# Editing a minibinder against ribonuclease VapC32

The target was the bacterial ribonuclease VapC32.

Target sequence: MVLVDTSVWIDHLRSSNTTLTTLLNDGEAAIHPFIIGELACGNLKNRKEILSLLHALPHIDKADDDEILFFIEKHKLMGLGIGLIDIHLLASCKLGNAQLFTRDKRLRQAAEHLEVSIS

Starting binder: NKKREKRRKRIKKLLLKLQDKAIERMFKVFKEQGLEPEDGYIAQFMIEVKVLLLLKKQDKYTEEELIEKFYQIVKDVLLIFLPEEVVEEFMAQ

All structures and binding outcomes here were computed, not measured.

## Round 1: Y41Q + K50I

On the binder's second helix, Y41 lay against target R14, S15 and S16, while K50 formed a salt bridge with target E49 and touched target L53. The Y41Q + K50I variant was predicted to bind more loosely than the starting design, which remained the running best. Q41 added target L13 and a hydrogen bond to the S16 backbone, but isoleucine could not keep the salt bridge, and binder F45 lost target H12. Either edit could have been responsible.

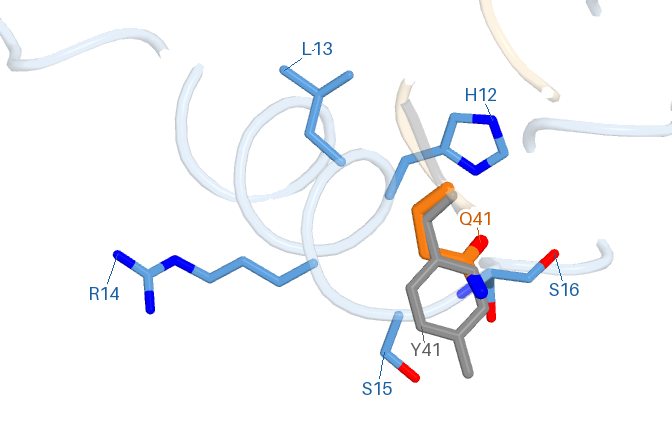
Y41Q beside target H12 and L13–S16, with the old side chain gray, the new one orange and target residues blue. Here and below, any dashes link polar atoms that lie close in one sampled model; some don't hold up in repeat predictions, and the text doesn't count them.

## Round 2: F45M

Binder F45, mid-helix, sat in a largely hydrophobic patch formed by target W9, H12, L13, L24, I50, L53 and L54. With F45M in the sequence, computed affinity was much lower. Methionine no longer reached target L24, L53 or L54, suggesting that in this design it filled the patch less well than the ring.

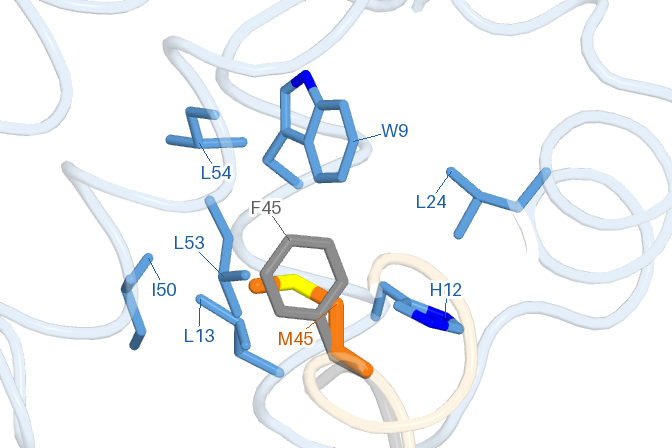
F45M among target W9, H12, L13, L24, I50, L53 and L54.

## Round 3: D39N + M46F

Binder D39 paired with target K45, and binder M46 rested on target N46, E49, I50 and L53. The variant was expected to bind about as well as the running best and was not kept. N39 replaced the salt bridge with a hydrogen bond, and F46 met the same neighbors as methionine. Both changes may have been tolerated, or their effects may have cancelled.

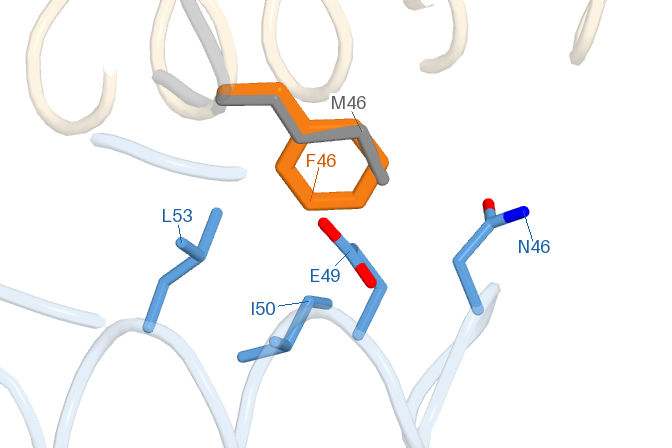
M46F beside target N46, E49, I50 and L53.

## Round 4: D39A + Y41E

These edits replaced the binder aspartate paired with target K45 and the tyrosine along target R14–S16. The modelled binder held the target much more loosely. A39 had no lasting contact, although binder E38 took up a salt bridge with K45. E41 hydrogen-bonded to the target S16 backbone, but binder F45 and E48 both lost target H12, so the cost may have spread beyond the edited sites.

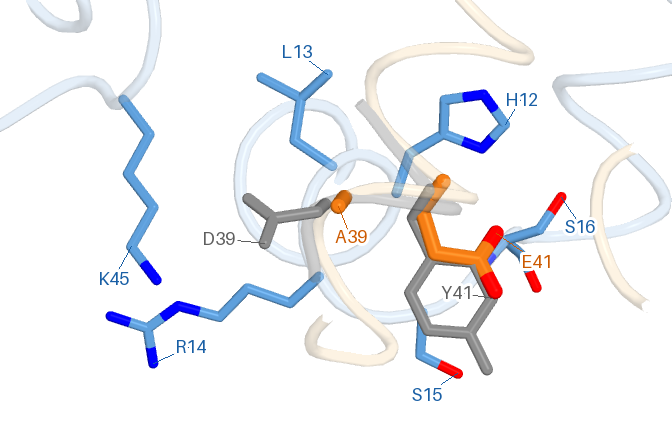
Y41E and D39A with target H12, L13–S16 and K45.

## Round 5: F45Y + L52I

Binder F45 occupied the hydrophobic patch, and binder L52, two turns along, touched target G27. With both edits in place, predicted affinity fell. Y45 hydrogen-bonded to the backbone of target I50 and L54 but lost target L24, which I52 now touched. Binder K12 also gained a bond to the target N25 backbone. Burying a hydroxyl may have been costly, though the leucine's replacement could equally have been at fault.

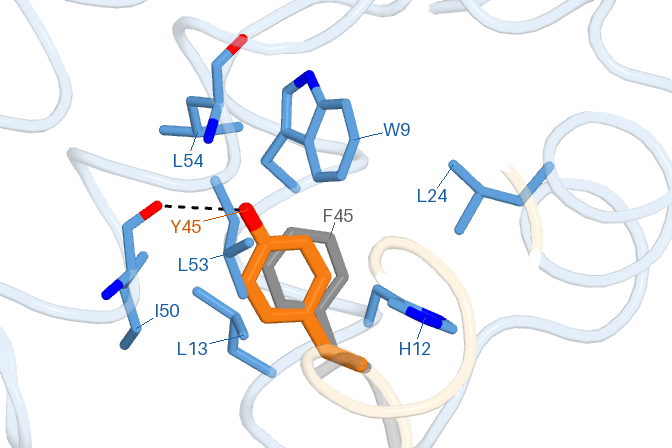
F45Y among target W9, H12, L13, L24, I50, L53 and L54.

## Round 6: D39Q + F45M

Binder D39 supplied a salt bridge to target K45, and F45 spanned the hydrophobic patch. This variant was expected to bind far less tightly than the running best. Q39 found no steady partner, M45 lost target L24, I50 and L53, and binder K50 parted from target E49. Given round 2, F45M could have accounted for the drop alone.

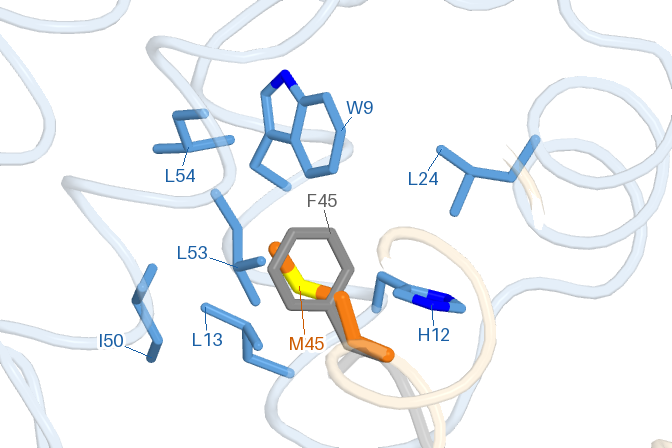
F45M with target W9, H12, L13, L24, I50, L53 and L54.

## Round 7: D39T + Y41F

Binder D39 faced target K45, while Y41 covered target R14–S16. The edited binder was predicted to bind more loosely. F41 kept the tyrosine's neighbors and added target L13, but T39 made no stable contact. Losing the charge pair was a plausible cause, although the missing tyrosine hydroxyl could also have mattered.

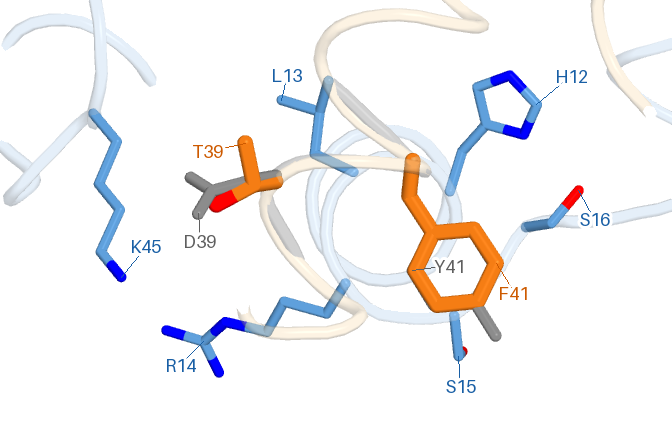
Y41F and D39T with target H12, L13–S16 and K45.

## Round 8: E38R + I42L

Near the start of the second helix, binder E38 grazed target L13 and R14, and binder I42 leaned on target K45 and N46. Once both were changed, computed affinity was much lower. R38 only brushed target L13. L42 traded target N46 for L13 and I50, and binder F45 lost target H12. Arginine may have been unwelcome near the positive R14 and K45, or leucine may have disturbed the packing.

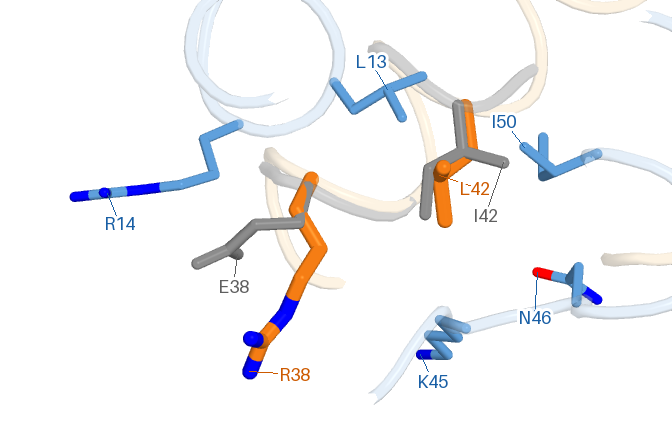
I42L and E38R with target L13, R14, K45, N46 and I50.

## Round 9: K12I + Q44E

K12, on the binder's first helix, formed a salt bridge with target D26, and binder Q44 lightly touched target S16 and T21. The variant was modelled as binding less tightly than the running best. E44 gained a hydrogen bond to S16, while I12 made no lasting contact. The new bond probably did not repay the lost charge pair.

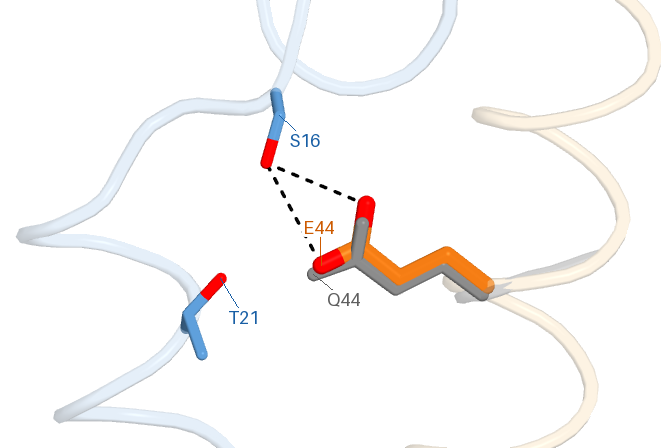
Q44E beside target S16 and T21.

## Round 10: K12F + E38S

Binder K12 paired with target D26, and binder E38 skirted target L13 and R14. Predicted binding was much looser with these edits. F12 settled against target N25 and S38 hydrogen-bonded to target K45. Both edits removed a charge near an opposite one on the target, which may have outweighed the new contacts.

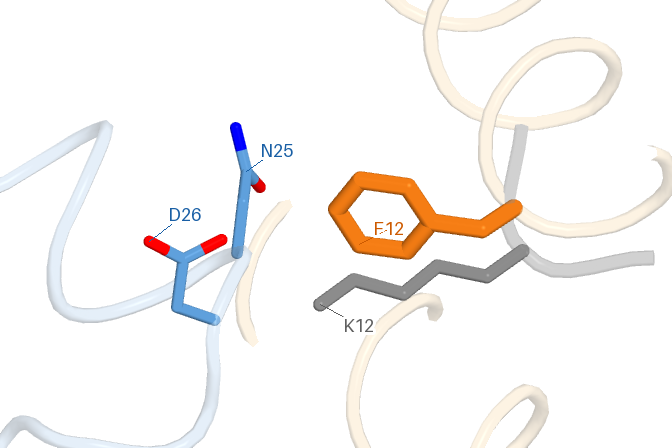
K12F beside target N25 and D26.

## Round 11: E38Y + E48D

Binder E38 made only glancing contacts, whereas binder E48 hydrogen-bonded to target H12 and T21. With the pair introduced, expected affinity dropped sharply. Y38 lay against target L13, R14 and K45, but D48 lost both bonds, probably because aspartate was too short. Binder Q19 lost its bond to target N25 and binder F45 lost H12, although binder K12 gained a bond to the N25 backbone. Neither edit's share could be separated.

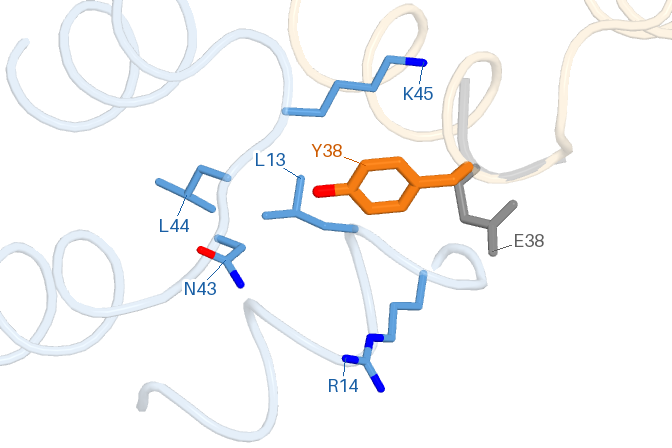
E38Y with target L13, R14, N43, L44 and K45.

## Round 12: I67V

I67, on the binder's third helix, had no steady contact with the target. The I67V variant was expected to bind about as well as the running best, so the starting design stayed. Valine was equally uninvolved, consistent with a conservative change away from the interface.

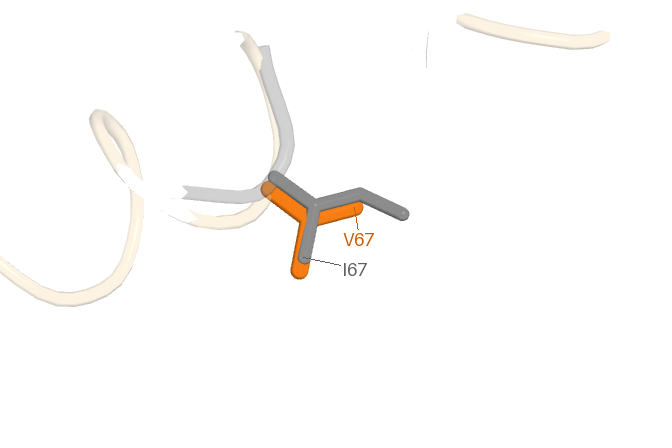
I67V, with no target residue close enough to draw.

## Round 13: L52A

Binder L52 rested against target G27. With L52A, the binder was predicted to bind more tightly and became the running best. Alanine just grazed target L24, while binder F45 lost L24 and binder K50 lost its salt bridge to target E49. These contacts did not explain the gain, though a smaller side chain may have let the helix settle more comfortably.

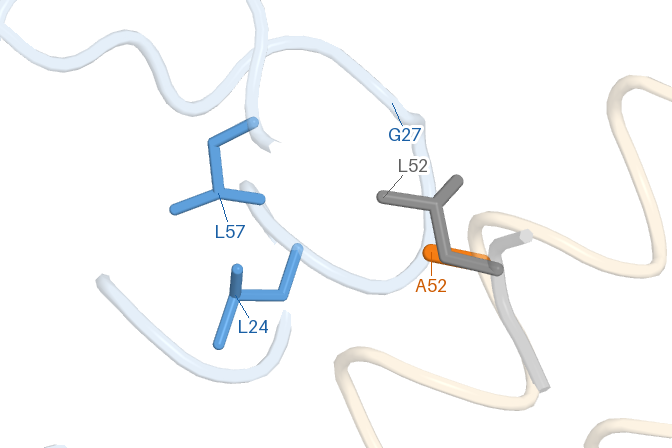
L52A near target L24, G27 and L57.

## Round 14: P37E + F45M

In the L52A design, binder P37 made no steady target contact, and F45 touched target W9, H12, L13, I50, L53 and L54. Once both edits were added, computed affinity was higher, and they were carried forward. E37 found no partner, and M45 gave up target L53 and L54. Target L24 lost binder E48 but gained binder V49.

F45M had been very costly on the starting design, so its effect apparently depended on context. L52A may have changed how the helix sat, or replacing proline may have helped enough to offset the methionine. The contacts did not settle this.

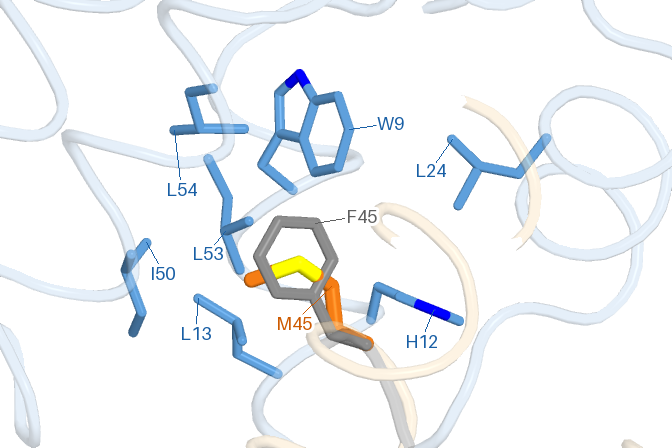
F45M surrounded by target W9, H12, L13, L24, I50, L53 and L54.

## Round 15: M26A + Q58I

Neither M26 on the binder's first helix nor Q58 on its second touched the target steadily. The variant was expected to bind more tightly than the running best and replaced it. A26 and I58 made no steady contacts either, so any benefit was presumably indirect, perhaps through the binder's own helix packing.

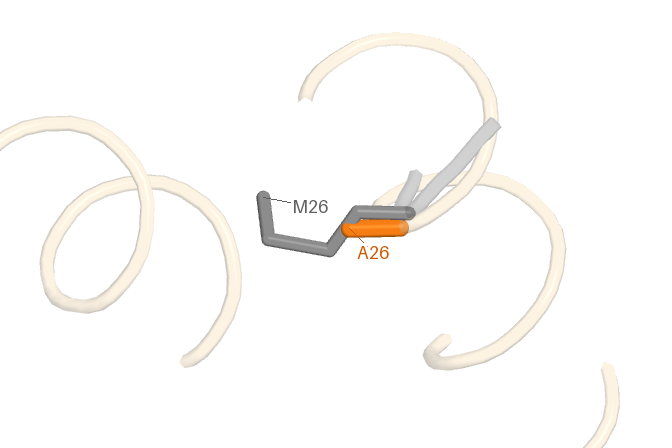
M26A, with no target residue near enough to draw.

## Round 16: Y41H + V49A

In the running best, Y41 lay along target L13–S16, and V49 touched target L24, L53 and L57. The edited binder was predicted to bind more loosely and was dropped. H41 added hydrogen bonds to target S16 and the R14 and S16 backbone, and binder E48 regained target L24. A49, however, reached only target L53, and that lost hydrophobic contact may have outweighed the polar gains.

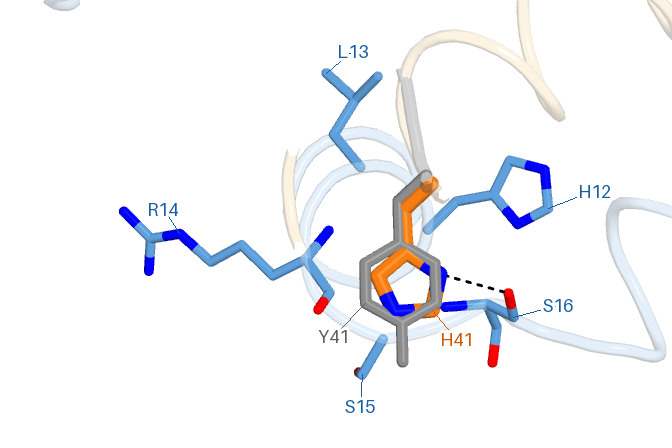
Y41H beside target H12 and L13–S16.

## The final design

The best design came from round 15 and carried M26A + P37E + F45M + L52A + Q58I. It was predicted to bind far more tightly than the start, with a confidently modelled interface.

Final binder: NKKREKRRKRIKKLLLKLQDKAIERAFKVFKEQGLEEEDGYIAQMMIEVKVALLLKKIDKYTEEELIEKFYQIVKDVLLIFLPEEVVEEFMAQ

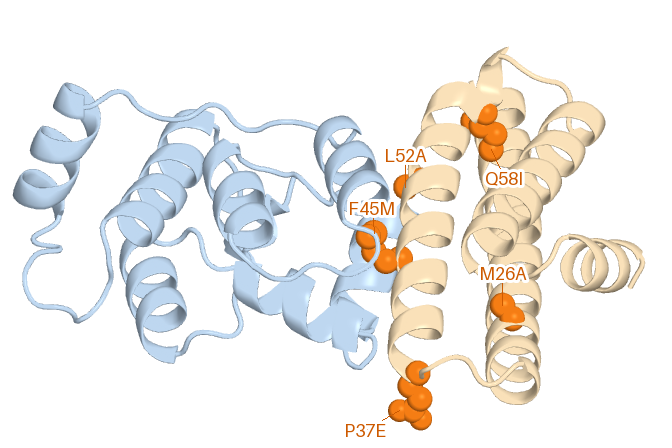
The final complex, with the target pale blue, the binder pale orange and the side chains that differ from the start as orange spheres.

## What the predictions favored against VapC32

The binder's second helix carried the interface, with hydrophobic side chains at 42, 45, 46 and 49 covering the target surface around W9, L13, L24, I50, L53 and L57. Position 45 suited phenylalanine in the starting design, and methionine succeeded only alongside L52A and P37E. At 52, alanine was favored over leucine.

Around that core, the predictions favored keeping binder K12 opposite target D26, E38 and D39 near target K45, and E48 long enough to reach target H12 and T21. Asparagine at 39 was tolerated alongside M46F, and the salt bridge from binder K50 proved dispensable. No variant replacing binder Y41 matched the running best, though each carried a second edit.

On this mostly paired evidence, the changes to avoid were stripping the charges at 12 and 38, removing position 39's bond to target K45, and shortening 48 or 49. Extra hydrogen bonds did not ensure better predicted binding, whereas trimming position 52 and editing sites outside the interface accompanied the gains.